Biochemist: This site on an actinomycete DNA-binding protein of the MmcQ/YjbR family mixes acidic side chains with aromatics and nearby lysines. How does an antibody cover the greasy parts without stranding charges away from water?

The target sequence is: MGRSCRAVLSVGWLSVSAMTLDDVIAHCLAKPGAEESYPWGDEELVCKVGGKAFAFIGLSAKTVGVKSGVDAEDAAEWRDRFPDDITVSAYIGRYGWNRVDLGGRVPEDDVRELLDRSYDAIVAKLPKSKRPVV

The starting Fv, numbered sequentially along each chain, is: VH: EVQLVQSGAEVKKPGESLKISCKGSGYDFIGHAIGWVRQMPGKGLEWMGIIYFLAGRTRYSPSFQGQVTISADKSITTAYLQWSSLKASDTAMYYCARADKDDGNALAYWGQGTLVTVSS VL: DIVMTQTPLSSPVTLGQPASISCRSSQSVYDDGVGDVLSWLQQRPGQPPRLLIYKVSNRVSGVPDRFSGSGAGTDFTLKISRVEAEDVGVYYCMQNVQHPYTFGGGTKVEIK

Predicted structure:
Amino acid sequence: MGRSCRAVLSVGWLSVSAMTLDDVIAHCLAKPGAEESYPWGDEELVCKVGGKAFAFIGLSAKTVGVKSGVDAEDAAEWRDRFPDDITVSAYIGRYGWNRVDLGGRVPEDDVRELLDRSYDAIVAKLPKSKRPVV
Amino acid sequence: EVQLVQSGAEVKKPGESLKISCKGSGYDFIGHAIGWVRQMPGKGLEWMGIIYFLAGRTRYSPSFQGQVTISADKSITTAYLQWSSLKASDTAMYYCARADKDDGNALAYWGQGTLVTVSS
Amino acid sequence: DIVMTQTPLSSPVTLGQPASISCRSSQSVYDDGVGDVLSWLQQRPGQPPRLLIYKVSNRVSGVPDRFSGSGAGTDFTLKISRVEAEDVGVYYCMQNVQHPYTFGGGTKVEIK
Repeated sequence: MGRSCRAVLSVGWLSVSAMTLDDVIAHCLAKPGAEESYPWGDEELVCKVGGKAFAFIGLSAKTVGVKSGVDAEDAAEWRDRFPDDITVSAYIGRYGWNRVDLGGRVPEDDVRELLDRSYDAIVAKLPKSKRPVV
Repeated sequence: EVQLVQSGAEVKKPGESLKISCKGSGYDFIGHAIGWVRQMPGKGLEWMGIIYFLAGRTRYSPSFQGQVTISADKSITTAYLQWSSLKASDTAMYYCARADKDDGNALAYWGQGTLVTVSS
Repeated sequence: DIVMTQTPLSSPVTLGQPASISCRSSQSVYDDGVGDVLSWLQQRPGQPPRLLIYKVSNRVSGVPDRFSGSGAGTDFTLKISRVEAEDVGVYYCMQNVQHPYTFGGGTKVEIK
């Protein structure tokens, strides 16, 4: 074992910091035209672009809902990769939404990819007049 | 019962600092955002900004960005509005209000107001 | 910023007669999944503002049924079916859909 390591070492320690709640918030709200909203109170931050949600951040639950495919079958690829930490979003799962547990084992790079793809998918469906200027 | 109790009236001179408070009680304080509203004498309501405790985020109206600081001490369920250097044009009534999560963040609960007078 | 424009600026009304207050937003206040996020506030003389109506037409508990809200999109109305002496004050519309939240300029309701 390298860096070999021995111990280890919980390797979770090595590599894989999960993306923190604060990192997710910052990543979402740095996107062009992103707006924060709290339509159901301070426990859920809904990130929107052009008036449409692209991320549902559970602030106490430490989760994020993202559009991960065009429908539930397409989104299932992510659930198959991370069956303990990515589940179907309630009510909107048939539209390709998954819920990601941020305290689990989904690597930061995969969380970033899920956030980026969700944002891009929502922007692609906006009327051109509502798309952010880049 | 939900209550927002604000600190008392202030009389200050230009250039002085000030921190006024809004203490929430009767509810889960961190579960609800607190906004601040200015009303200059004889004028309407102006949105200043809002603090979201769980998200750790503060949003300011553009005309107040950089002019005031909104903060909180969650351990004593208190939100603050603060100026580093007051101007005579800061003379106004200042209200805190709690957004109601079930009502589209409508401002269902209001403090009694803090009158701030800034004069030479 | 969403500009909220209220008309009239002043509404003198005979006791027992209706009052109608218009609020127009410079852009939609519609929030997908929530609806039109438009509130009406009342401020009686010397008092803090008080929420009357949220999400266009929902009366807050304790608000008399003579107050009603209507509208959609960018055009909203508050009606008082029969004005009473206690209704004197300034009424504000407010959008809560987009930061910064914004108020209308206010409408003063007074008894003739």

Structural biologist: It divides the work. VH R57 and R59 pair with target E36, while VL D31 and D32 pair with target K48 and K52. VH Y52, L54 and A55 cover a patch that includes target Y38 and L59. All structures and outcomes here are computed predictions, not measurements.

Biochemist: What does the first step, VL D31K in CDR-L1, do?

Structural biologist: It comes out far behind the start in the prediction. The aspartate forms a salt bridge with target K48, and with lysine there is no reliable binding pose. Putting two positive charges together is the likely cause.

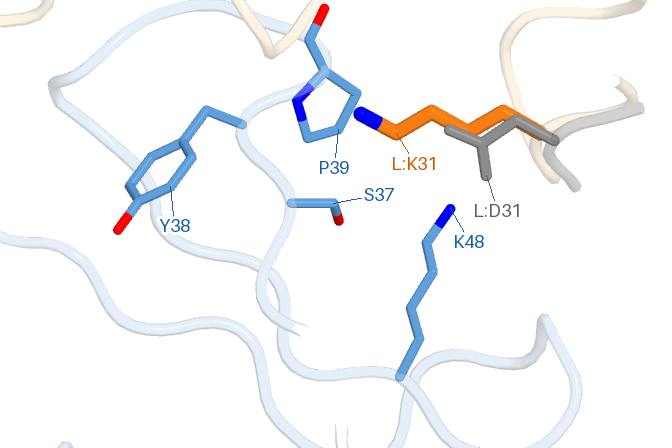
VL D31K is overlaid on the earlier pose, with the old side chain gray, the new one orange, and target S37, Y38, P39 and K48 blue. Only one of the repeated predictions is pictured each time, with dashes for its possible hydrogen bonds; the description keeps to bonds found in a majority of the models.

Biochemist: And VH F53L, in CDR-H2?

Structural biologist: That falls far behind too. The phenylalanine only grazes target D42, so its contacts don't explain why the leucine variant cannot be placed with confidence. The ring may support the shape of its own loop.

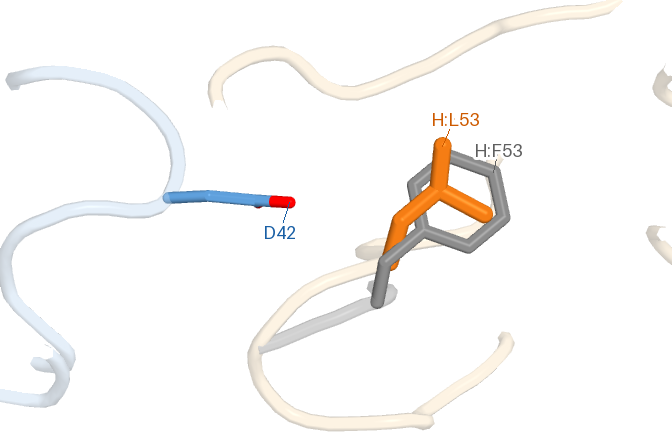
VH F53L is shown beside target D42.

Biochemist: How does VH H32F, in CDR-H1, fare?

Structural biologist: It comes out about level with the start and is not kept. Either ring just brushes target D42, which suggests that histidine's polar atoms add little there.

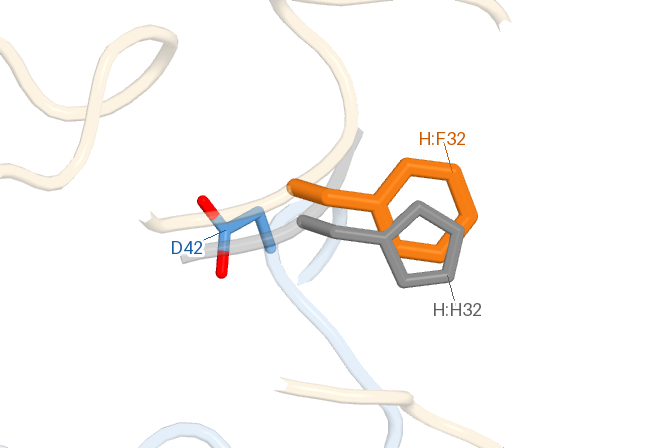
VH H32F is shown with target D42.

Biochemist: What about its neighbor, with VH G31M?

Structural biologist: The prediction puts it far behind. Glycine makes only glancing contact with target D42, and methionine leaves the pose uncertain. A long nonpolar side chain may be a poor match for this acidic loop.

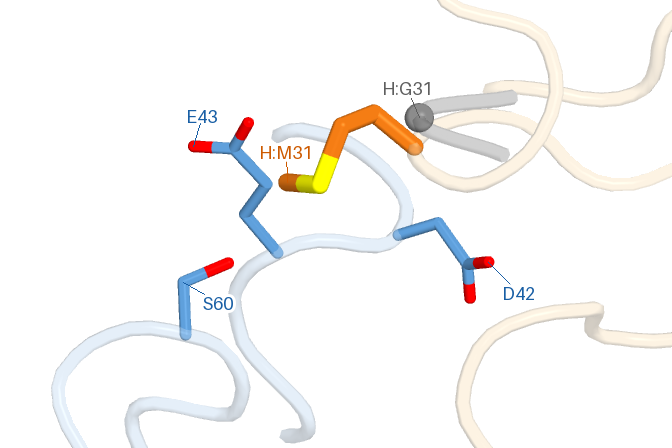
VH G31M is overlaid on the earlier pose, near target D42, E43 and S60.

Biochemist: And VH G31R at the same position?

Structural biologist: It roughly ties with the start, so glycine stays. Arginine reaches farther, making a salt bridge with target E43 and a hydrogen bond to target S60. There is evidently room for a long side chain, but the cost of ordering and desolvating it may cancel the new contacts.

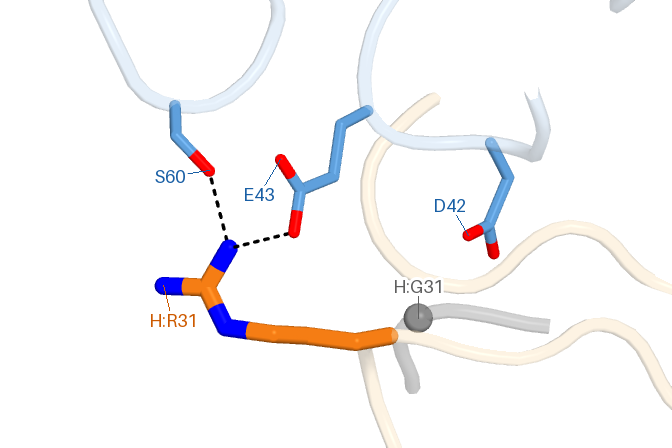
VH G31R is shown with target D42, E43 and S60.

Biochemist: Back in CDR-H2, what happens with VH Y52H?

Structural biologist: It lands far behind in the prediction. Tyrosine rests against target Y38 and D42, whereas histidine gives no dependable pose. The smaller, more polar ring probably cannot cover the same surface.

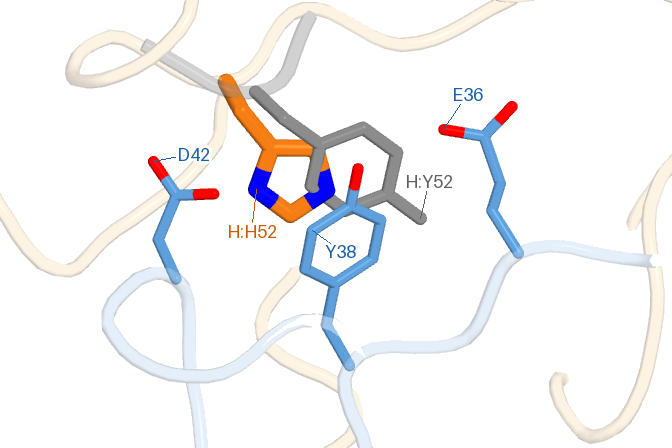
VH Y52H is overlaid on the earlier pose, beside target E36, Y38 and D42.

Biochemist: And VH Y52A?

Structural biologist: Again far behind, with no trustworthy pose. Alanine removes the ring that lies against target Y38 and D42 altogether. Both mutations suggest that this position needs a broad aromatic surface.

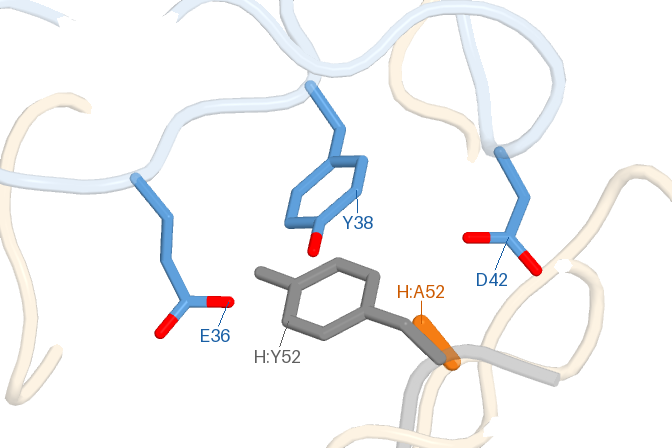
VH Y52A is overlaid on the earlier pose, beside target E36, Y38 and D42.

Biochemist: How does VH G31K compare?

Structural biologist: It comes out ahead in the prediction and becomes the best design so far. Where glycine hardly reaches the target, lysine lies along target E43 and forms a salt bridge with it. The contrast with methionine suggests that charge matters. Yet arginine pairs with the same glutamate for no gain, so the packing of lysine's chain may matter too.

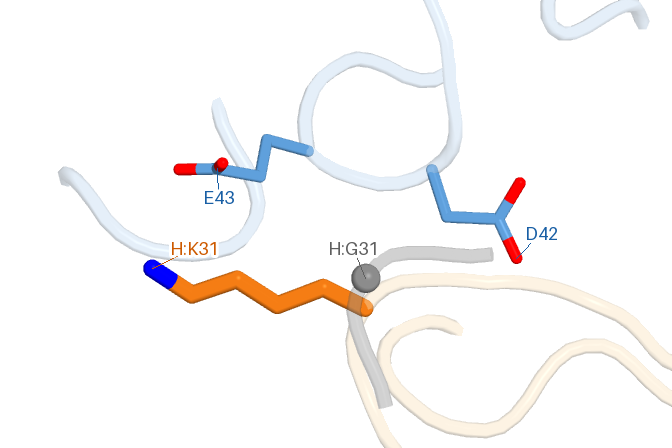
VH G31K is shown with target D42 and E43.

Biochemist: With that lysine carried forward, what does VH R59H in CDR-H2 do?

Structural biologist: It drops far behind the best design so far. Arginine both presses against target E36, on a strand, and pairs with its charge. Histidine is shorter and mostly neutral, which may be why no convincing complex emerges.

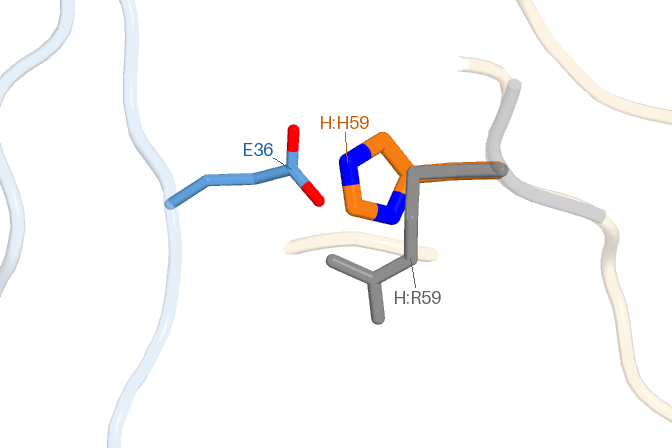
VH R59H is overlaid on the earlier pose, next to target E36.

Biochemist: What about VL G33L, in CDR-L1?

Structural biologist: This step comes out behind, so glycine stays. Glycine scarcely meets target W40, while leucine nestles against target W40 and F56, but the pose shifts. VH K31 and L54 lose their packing against target E43, and VH A33 loses its backbone hydrogen bond to target D42. New contacts from VH K31, Y52 and R57, to target D42, E36 and L29 respectively, apparently don't compensate. A local gain can disturb the other chain's fit.

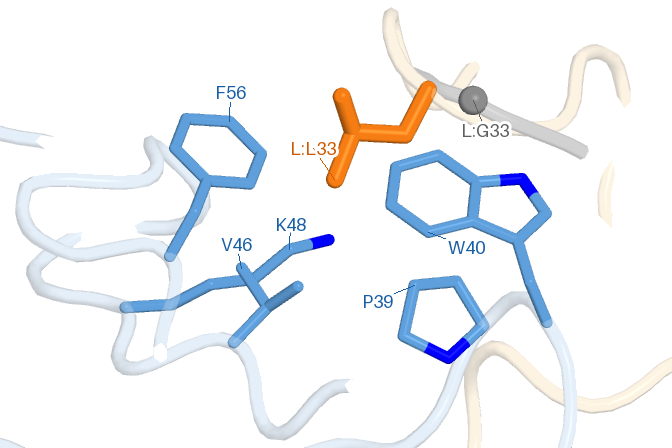
VL G33L is shown with target P39, W40, V46, K48 and F56.

Biochemist: And VH A33S, in CDR-H1?

Structural biologist: The prediction places it ahead, and it joins VH G31K in the best design so far. Alanine and serine make the same backbone hydrogen bond to target D42, so the contacts don't explain the gain. A small hydroxyl may simply suit the polar surroundings.

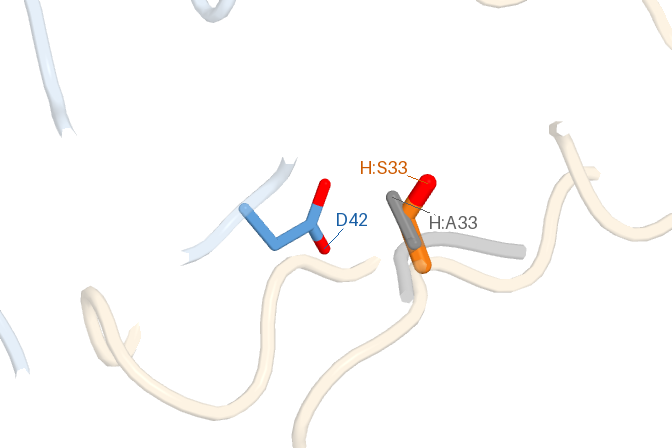
VH A33S is shown beside target D42.

Biochemist: On that background, how does VH R57L in CDR-H2 do?

Structural biologist: It trails far behind, without a reliable pose. Arginine leans on target L29, in a helix, and on target E36, with which it also forms a salt bridge. Leucine offers hydrocarbon but neither the reach nor the charge, and either loss could be responsible.

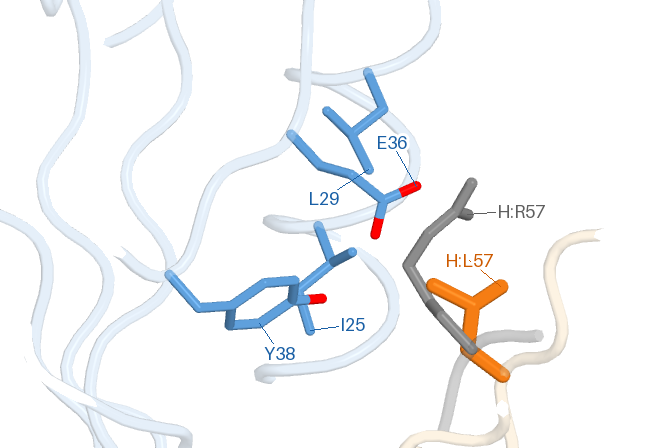
VH R57L is overlaid on the earlier pose, near target I25, L29, E36 and Y38.

Biochemist: What does VH S33F give?

Structural biologist: A design far behind in the prediction, so serine stays. Serine's backbone hydrogen-bonds to target D42, and with phenylalanine the binding arrangement becomes uncertain. Since alanine and serine both fit, the ring is probably too bulky for such a close approach.

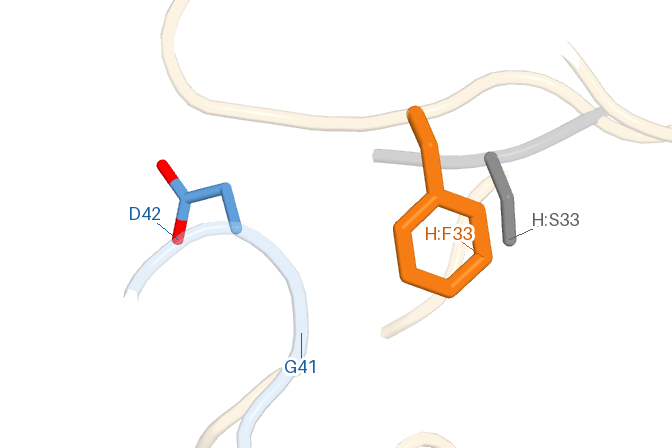
VH S33F is shown with target G41 and D42.

Biochemist: And VH A99R, in CDR-H3?

Structural biologist: It comes out ahead and is kept. Alanine has no consistent contact with the target, but arginine forms a salt bridge with target D42 and a hydrogen bond to the backbone of target Y38. VH S33 gains a further hydrogen bond to target D42, and VL D32 gains a salt bridge with target K48. Meanwhile VH K101 loses its contact with target G41, and VH N105 its bond to the target Y38 backbone. Better pairing of the target's aspartate plausibly outweighs those losses.

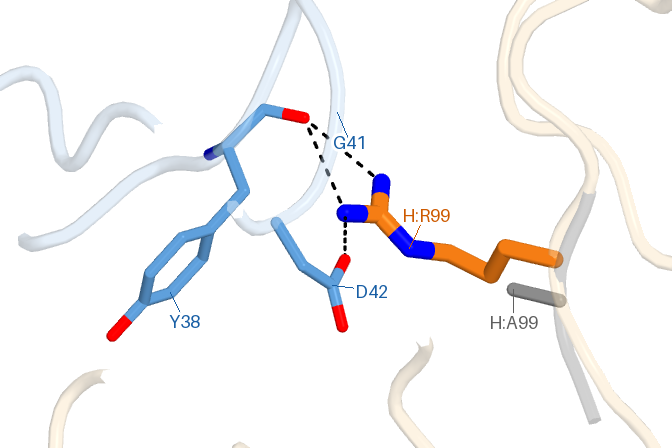
VH A99R is shown with target Y38, G41 and D42.

Biochemist: Which design is best overall?

Structural biologist: VH G31K/A33S/A99R, with VL unchanged, which comes out far ahead of the start and has a confidently predicted interface.

Its sequence is: VH: EVQLVQSGAEVKKPGESLKISCKGSGYDFIKHSIGWVRQMPGKGLEWMGIIYFLAGRTRYSPSFQGQVTISADKSITTAYLQWSSLKASDTAMYYCARRDKDDGNALAYWGQGTLVTVSS VL: DIVMTQTPLSSPVTLGQPASISCRSSQSVYDDGVGDVLSWLQQRPGQPPRLLIYKVSNRVSGVPDRFSGSGAGTDFTLKISRVEAEDVGVYYCMQNVQHPYTFGGGTKVEIK

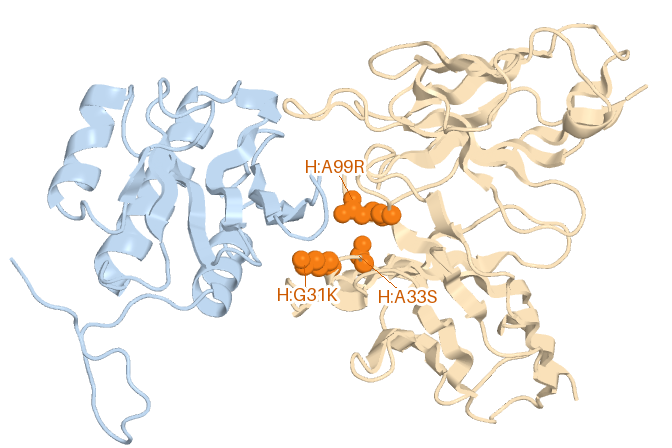
The whole final complex is shown with the target pale blue, the binder pale orange, and the VH G31K/A33S/A99R side chains as orange spheres.

Biochemist: So what does this target want from a binder?

Structural biologist: The predictions favor long, positive side chains facing its acids: VH K31 at target E43, VH R99 at target D42, and VH R57 and R59 at target E36. On VL they favor the opposite charge, with D31 and D32 meeting the target's K48 and K52 patch.

They also favor close packing among those charges. The aromatic VH Y52 meets target Y38, the nonpolar VH L54 and A55 meet target L59, and VL V34 meets target P39 and W40. VH position 33 does best with a small, polar serine beside target D42, while VH N105 and VL H99 hydrogen-bond to the target backbone at P39 and E36.

They disfavor reversing the charge of VL D31, trading the CDR-H2 arginines for shorter, uncharged residues, and shrinking VH Y52 or F53, even though the latter hardly meets the target. They also argue against adding hydrophobic bulk at VH 31, VH 33 or VL 33. New contacts seem to help most when they match the local charge and preserve the existing pose.